# Fitting a minibinder to a Hymenobacter nucleotidyltransferase

A protein surface that mixes greasy side chains with an exposed strand poses two chemical problems at once. A binder has to shelter the hydrocarbon from water while supplying hydrogen-bond partners for the strand's backbone. That is the task here, on a nucleotidyltransferase family protein from Hymenobacter, possibly just one domain of it.

Target sequence: MTERLLPLSSPTGSAQPGTVALLLLAAGASTRMGQPKQLLPYRGRTLLRHAAETAVATGCRPVVLVTGAVHDALAAEIADLPIQVIHNPEWKTGMASSIRAGVIAAAQFQPTAYLIMLSDQPLVTPELLHRW

Starting minibinder, 84 residues: SLEDIIKLLKNNGIPFEVLFSFDKKDAKEFLSLYFKNAPEYNKEAKKEFKKSYKEILKDKKKSFDELVDELAEILEKIFKEYLN

The predicted pose of the binder on its target:
């Protein structure tokens, strides 16, 4: 039951469809109402949980959660999902370090593309999420 | 498909911010799809990203780690402009 991430496949050639890696960036220290922003209520779950469940449903492989300022609580929130969780100890230097950490972790799975979601930034608000 | 992924994210209120690839041919297709679906209010930031990203991928001498470093720095700059 706990089959983790899908096994890596060898790259073959150009013409084949590849996989898309999804990076959930959640390394910032932003808070609201005394809570990490990622754990704020959203649609009956936390903001992080909703984003993570949606990410898994896309079929992207791997799905990587990048933590920083808050690690244990975020990891626990999504522990039952097939998501690779990594901690970026350099998170204070800025978002670029978290992007690097996520890309490097996902690259082991040889994805053809990377999709980034900002789950811990001020721009992730109910109003912004509905503007697509 | 990639369009299905984007639609699913939008329908659940969780938009992606950036889609990119290190394969030059795939990157062009993914950028086109991203610009078609991304919010209009960030059009200038997206154009800047597209220009810088294409220039980074033209340098065949860079290692993967160097490409990742440069791409990450460009994305941070663009996201800071987007957030402000």
């Amino acid at each position: 039951m706990t089959e983790r991430l899908l096994p890596l496949s060898s790259p073959t050639g150009s013409a084949q469809p590849g996989t898309v890696a999804l990076l959930l960036l959640a390394a910032g220290a932003s808070t609201r109402m005394g809570q990490p922003k990622q754990l704020l209520p959203y649609r009956g779950r936390t903001l992080l949980r909703h984003a993570a469940e949606t990410a898994v449903a896309t079929g992207c492989r791997p799905v990587v959660l990048v933590t920083g300022a808050v690690h244990d609580a975020l990891a626990a929130e999504i522990a039952d999902l097939p998501i690779q969780v990594i901690h970026n100890p350099e998170w204070k230097t800025g978002m670029a370090s978290s992007i690097r950490a996520g890309v490097i972790a996902a690259a082991q799975f040889q994805p053809t593309a990377y999709l980034i979601m900002l789950s811990d930034q001020p721009l992730v608000t109910p109003e912004l999420l509905h503007r697509w | 498909s990639l369009e299905d992924i984007i639609k699913l994210l939008k329908n659940n209120g969780i938009p992606f911010e950036v889609l990119f690839s290190f394969d030059k041919k795939d990157a062009k297709e993914f950028l086109s799809l991203y610009f078609k679906n991304a919010p209009e209010y960030n059009k200038e930031a997206k154009k800047e990203f597209k220009k810088s990203y294409k220039e980074i991928l033209k340098d065949k001498k860079k290692s993967f780690d160097e490409l990742v470093d440069e791409l990450a720095e460009i994305l941070e700059k663009i996201f800071k402009e987007y957030l402000n």

The binder's strand pairs with the target's at Y114 and I116. On one side, binder helix 1 lies against target T54, A57 and T58. On the other, binder helix 4 follows the target helix from M95 to A107.

All structures and effects on binding here are computed from predicted interfaces, and none is measured. Each variant changes the binder and is compared with the reference, the best design so far, which is initially the starting sequence.

## 1. L8A

With L8A, predicted binding is essentially unchanged. In binder helix 1, the leucine rests on target T54, A57 and T58, whereas alanine only grazes the two threonines. Neighbouring L9 also loses target L115. This packing appears dispensable, but trimming it offers no gain, so the reference stays.

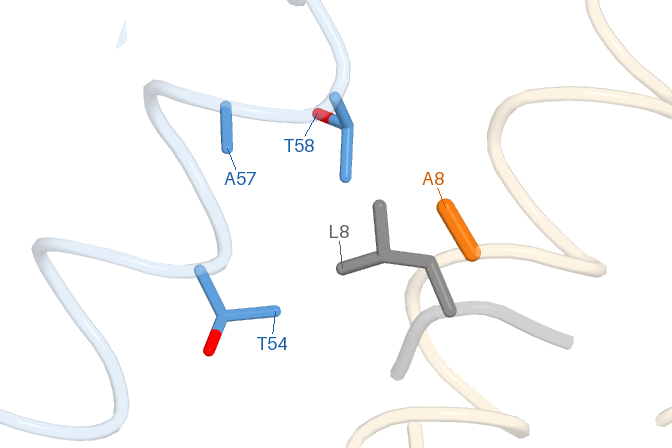
L8A beside target T54, A57 and T58, with the old side chain gray, the new one orange and target residues blue. Dashes in these pictures mark polar contacts in a single prediction; the text follows the consensus of the predictions, so the two can differ.

## 2. F20M

F20M is predicted to be very harmful. On the binder's strand, F20 hydrogen-bonds backbone to backbone with target Y114 and packs against Y114 and I116. Methionine keeps the bond and the Y114 packing but loses I116. A flexible chain, though hydrophobic, probably cannot fill this space as a flat ring does.

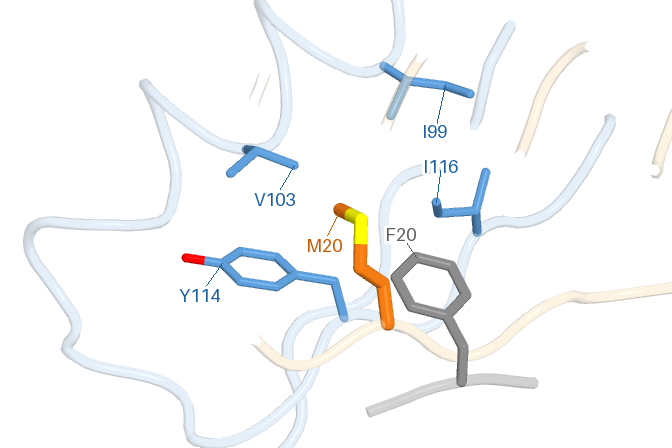
F20M with target I99, V103, Y114 and I116.

## 3. L19K

L19K reduces predicted binding. The leucine, also on the binder's strand, sits against target L115. Lysine only brushes target Y114 and L115, and the binder shifts position. A charge may be poorly suited to this nonpolar neighbourhood.

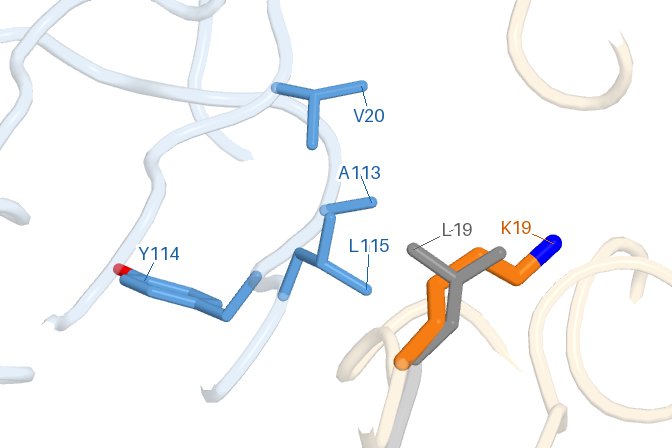
L19K with target A113, Y114 and L115.

## 4. F20E

Predicted binding falls sharply with F20E. The model cannot place this binder reliably, so there are no new contacts to interpret. A likely cause is that glutamate removes the ring from target Y114 and I116 and brings a charge that is costly to bury.

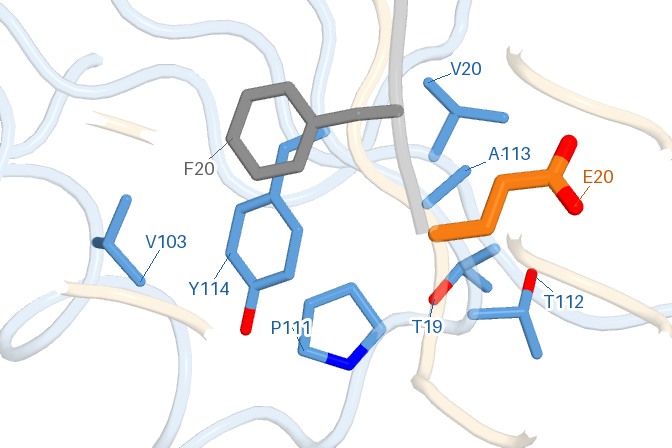
F20E laid onto the earlier design's pose, near target V103, A113 and Y114.

## 5. F20Q and S21E

Together, F20Q and S21E greatly reduce predicted binding. Again no trustworthy arrangement emerges. In the reference, loop residue S21 hydrogen-bonds to the backbone of target T112 and touches A113. Losing the F20 ring could be explanation enough, but the effects of the two changes cannot be separated.

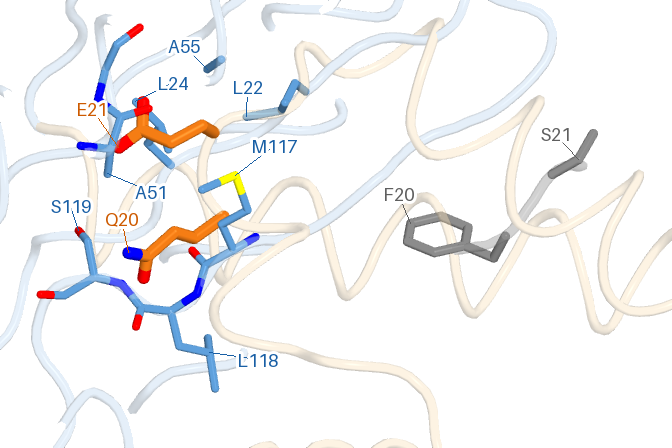
F20Q and S21E laid onto the earlier design's pose, with target L22, L24, M117 and L118 among the residues drawn.

## 6. P15L and Y82F

The combination of P15L and Y82F is predicted to be harmless. In the loop before the binder's strand, proline touches target L129, and leucine adds V124. Position 82, in helix 4, has no consistent target contact with either ring. The extra packing brings no clear benefit, and neither change is kept.

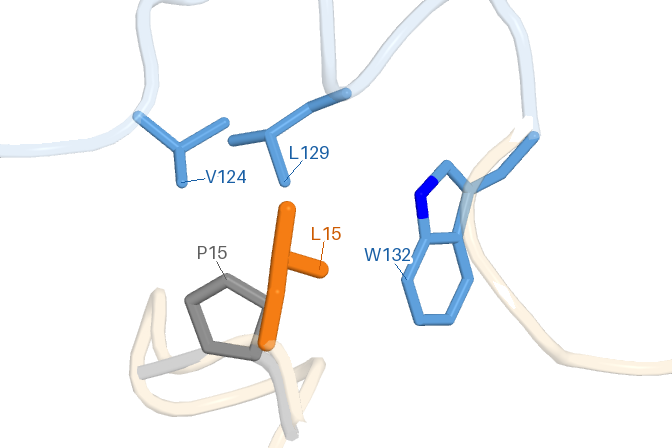
P15L with target V124, L129 and W132.

## 7. P15I

P15I leaves predicted binding about where it was. Isoleucine gives up the proline's contact with target L129 without finding a lasting replacement, and binder S21 loses its packing on target A113. Position 15 seems to contribute little through packing. The reference stands.

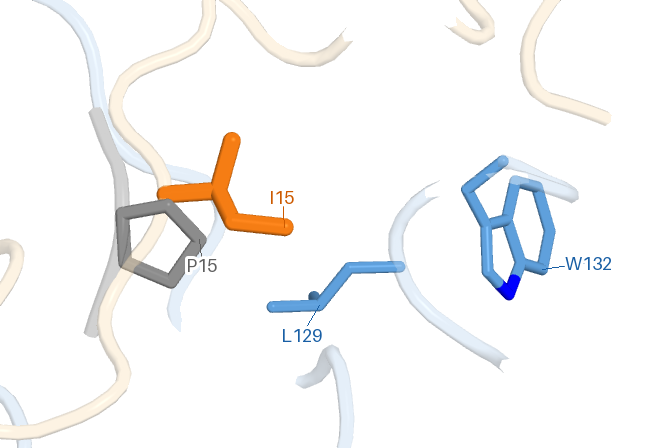
P15I near target L129 and W132.

## 8. F20Y and L83V

F20Y with L83V is predicted to be severely harmful, and the complex cannot be modelled with confidence. Binder L83, at the end of helix 4, originally just skims target Q121. F20 is more closely engaged, with target Y114 and I116, so an added hydroxyl that finds no room or partner is a plausible cause. L83V could also contribute.

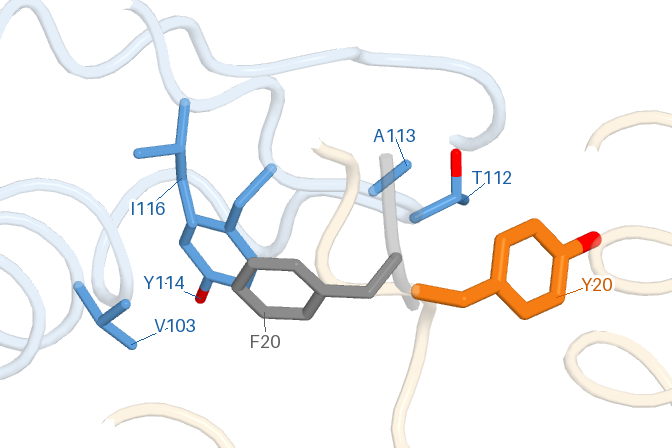
F20Y with target V103, Y114 and I116.

## 9. Y82D

Y82D strongly reduces predicted binding. Neither side chain holds a steady target contact, yet the binder moves. Along helix 4, F64 loses target A107, V68 trades V103 for I99, A72 loses I99, and L75 gains M95. Since phenylalanine was tolerated in variant 6, a ring at position 82 may support the binder's own fold.

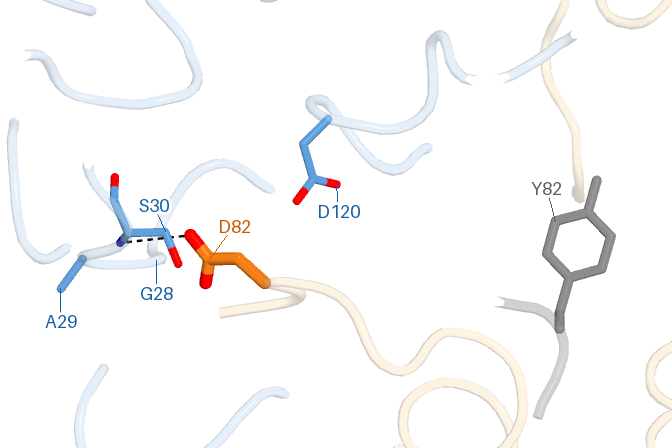
Y82D with the old binder laid onto the new pose, near target G28, A29, S30 and D120.

## 10. Y41F

Predicted binding is unchanged, or nearly so, by Y41F. This binder loop position makes no persistent contact with the target before or after, so its hydroxyl appears unimportant to the interface. The change is not carried forward.

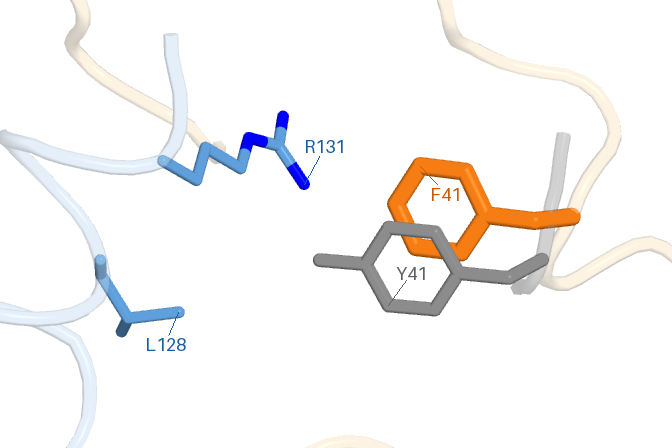
Y41F with target L128 and R131.

## 11. P15K and V18A

P15K and V18A together improve predicted binding. Lysine leaves target L129 and lightly touches M117. On the binder's strand, alanine keeps valine's backbone hydrogen bond with target I116 and now also packs against it, while binder L19 loses its packing on target L115.

The smaller side chain may let the strands settle closer, although neither change was tested alone. This variant becomes the reference.

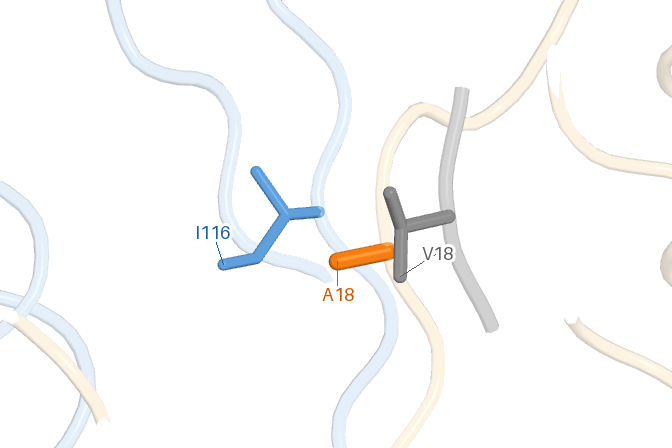
V18A beside target I116.

## 12. A18M

A18M is predicted to be harmful. Methionine retains the backbone bond with target I116 but loses the packing, and binder L19 regains target L115. This resembles the earlier pattern with valine, supporting the idea that position 18 suits a small residue. Alanine stays.

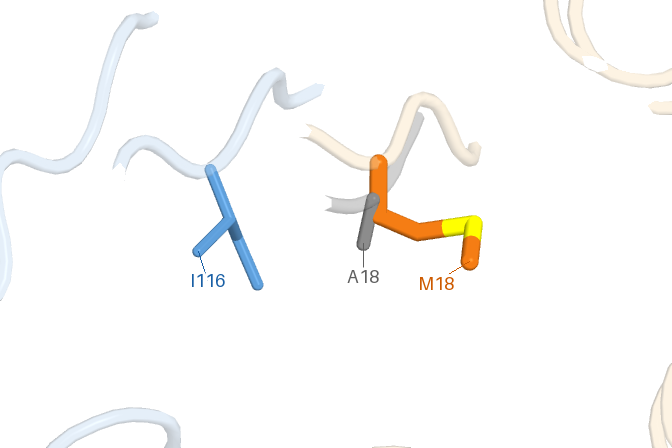
A18M beside target I116.

## 13. F16L and L19F

Predicted binding is reduced by F16L with L19F. Binder loop position 16 contacts target L115 either way, and F19 now packs there too, where L19 only skimmed target A113 and Y114. Binder N12 gains a backbone hydrogen bond to target R43, but L9 loses target L115 and F79 loses L118. Moving the ring may disturb the surrounding fit, though neither change can be singled out.

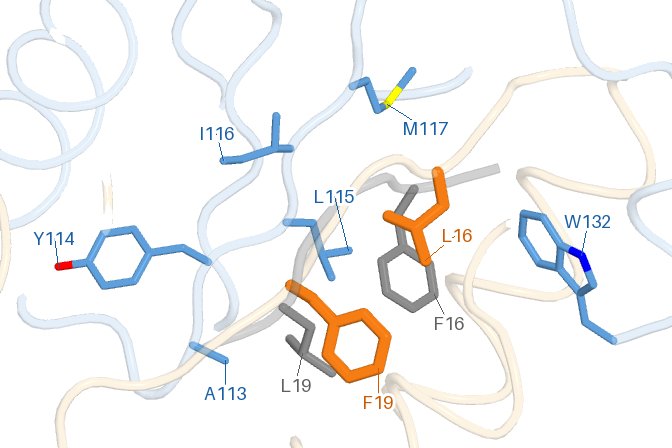
F16L and L19F with target A113, Y114, L115 and M117.

## 14. L2V

L2V improves predicted binding. Near the start of binder helix 1, leucine packs against target V20, while the shorter valine hardly reaches it. The contacts do not explain the gain. L2V joins P15K and V18A in the new reference.

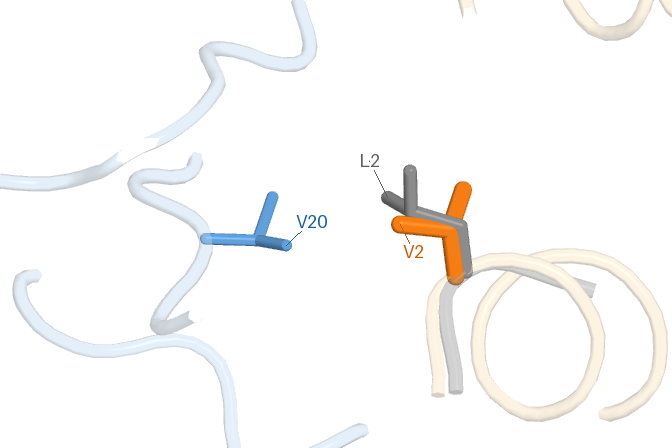
L2V beside target V20.

## 15. L19S and F79Y

Combining L19S with F79Y greatly reduces predicted binding. Serine sits against target L115, which leucine only grazed. In binder helix 4, F79 packs on target M95, I99, I116 and L118. Tyrosine gains a hydrogen bond to target Q121 but loses I99 and I116.

Among other rearrangements, binder E17 loses its bond to the backbone of target L118, and F22 loses target V103. The hydroxyl may draw the ring out of its hydrophobic seat, but serine could share responsibility.

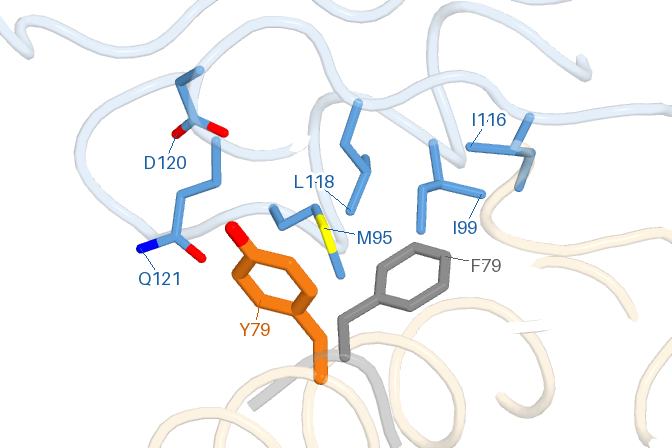
F79Y with target M95, I99, I116, L118 and Q121.

## 16. L83F

L83F is predicted to be harmful. In this reference, L83 packs against target Q121, and the larger ring also reaches L118. Binder E76 gains target G94, but E17 loses its hydrogen bond to the backbone of target L118. Added bulk may crowd the end of the strand pairing.

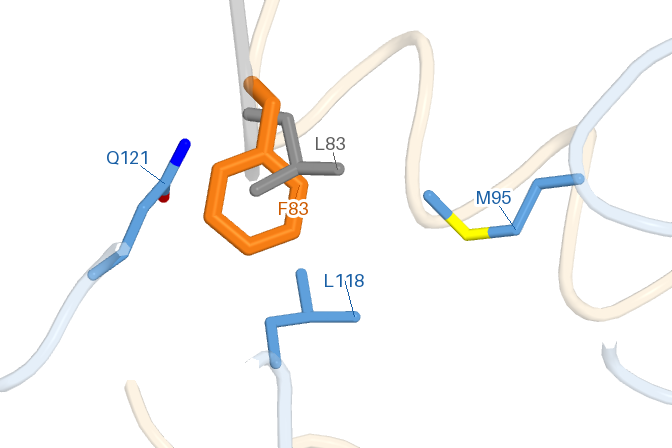
L83F with target M95, L118 and Q121.

## 17. I5F

With I5F, predicted binding is reduced. In binder helix 1, isoleucine fits against target V20, T58 and C60, and phenylalanine keeps only T58 and C60. Binder L8 exchanges target A57 and T58 for W132, and N12 loses its backbone bond to target H50. Despite some new packing elsewhere, the ring seems too bulky for the helix to sit as before.

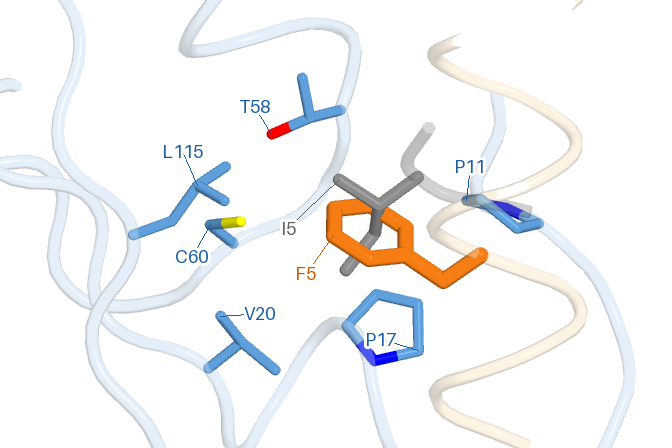
I5F with target V20, T58, C60 and L115.

## 18. F22V and F79Y

F22V with F79Y is predicted to be very harmful. Just past the binder's strand, F22 covers target V103 and Y114, whereas valine scarcely reaches Y114. Binder F20 loses target V103 too.

Y79 again bonds to target Q121 and loses I99 and I116, and binder E17 again loses its bond to target L118. A new salt bridge from binder E73 to target R100 does not compensate. The repeated pattern casts suspicion on F79Y, although it was never tested alone.

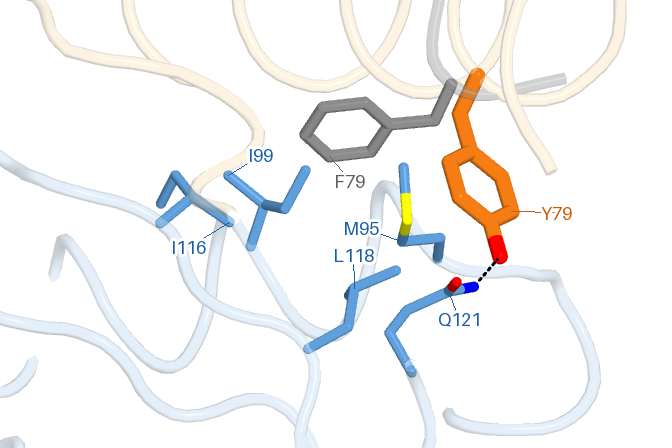
F79Y with target M95, I99, I116, L118 and Q121.

## 19. I14Y

I14Y leaves predicted binding roughly unchanged. In the loop after binder helix 1, tyrosine keeps isoleucine's packing on target H50, A51, T54 and M117, reaches P122, and hydrogen-bonds to H50 and the A51 backbone. Binder G13 gains a backbone bond with target L123, but N12 and E17 lose their bonds to target H50 and L118. Gains and losses may cancel, and the reference stays.

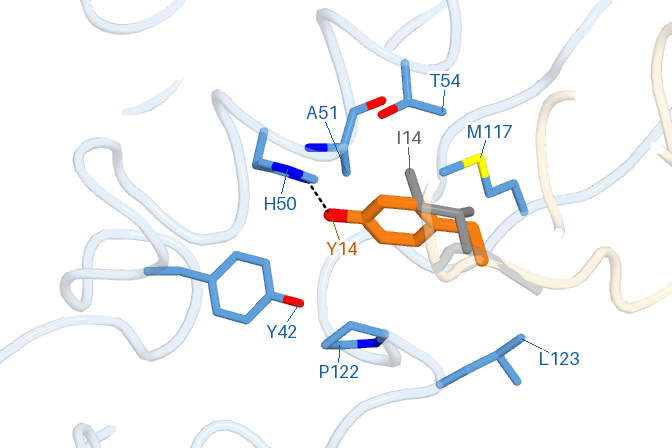
I14Y with target H50, A51, T54, M117 and P122.

## What this target wants

The best design carries L2V, P15K and V18A. Its interface is modelled with confidence, and its predicted binding is greatly improved over the start.

Final sequence: SVEDIIKLLKNNGIKFEALFSFDKKDAKEFLSLYFKNAPEYNKEAKKEFKKSYKEILKDKKKSFDELVDELAEILEKIFKEYLN

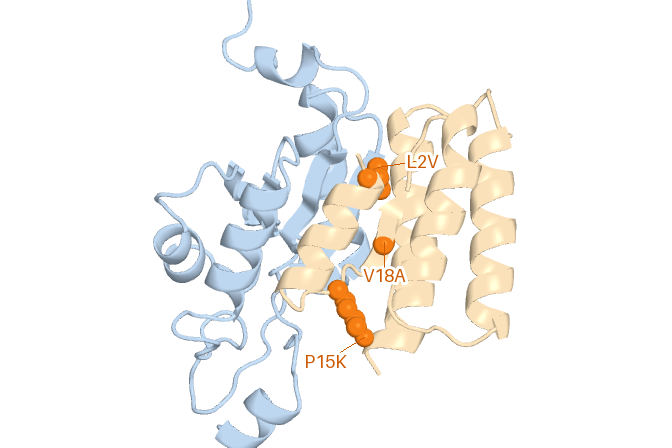
The final complex, with the target pale blue, the binder pale orange and side chains that differ from the start shown as orange spheres.

The predictions favor a binder strand that pairs with target Y114 and I116 through positions 17, 18 and 20, with a small side chain at 18 and phenylalanine at 20. Every variant replacing F20 fares far worse. They also favor keeping F22 against target V103 and Y114, and F79 against target M95, I99, I116 and L118, though that evidence comes from paired changes.

On the flanks, the favored binder side chains are aliphatic and of moderate size: I5 against target V20, T58 and C60, valine at 2, and leucine at 19 and 83. Helix 4 also retains polar anchors, D69 to target R100 and E76 to the backbone of target M95 and A96, which no variant tests directly. Binder positions 8, 14, 15 and 41 tolerate the changes tried.

The predictions argue against charge at binder positions 19 and 20, extra bulk at 5, 18 and 83, and replacing the ring at 82 with aspartate. Above all, they favor preserving the hydrophobic fit around the paired strands over adding hydrogen bonds at its expense.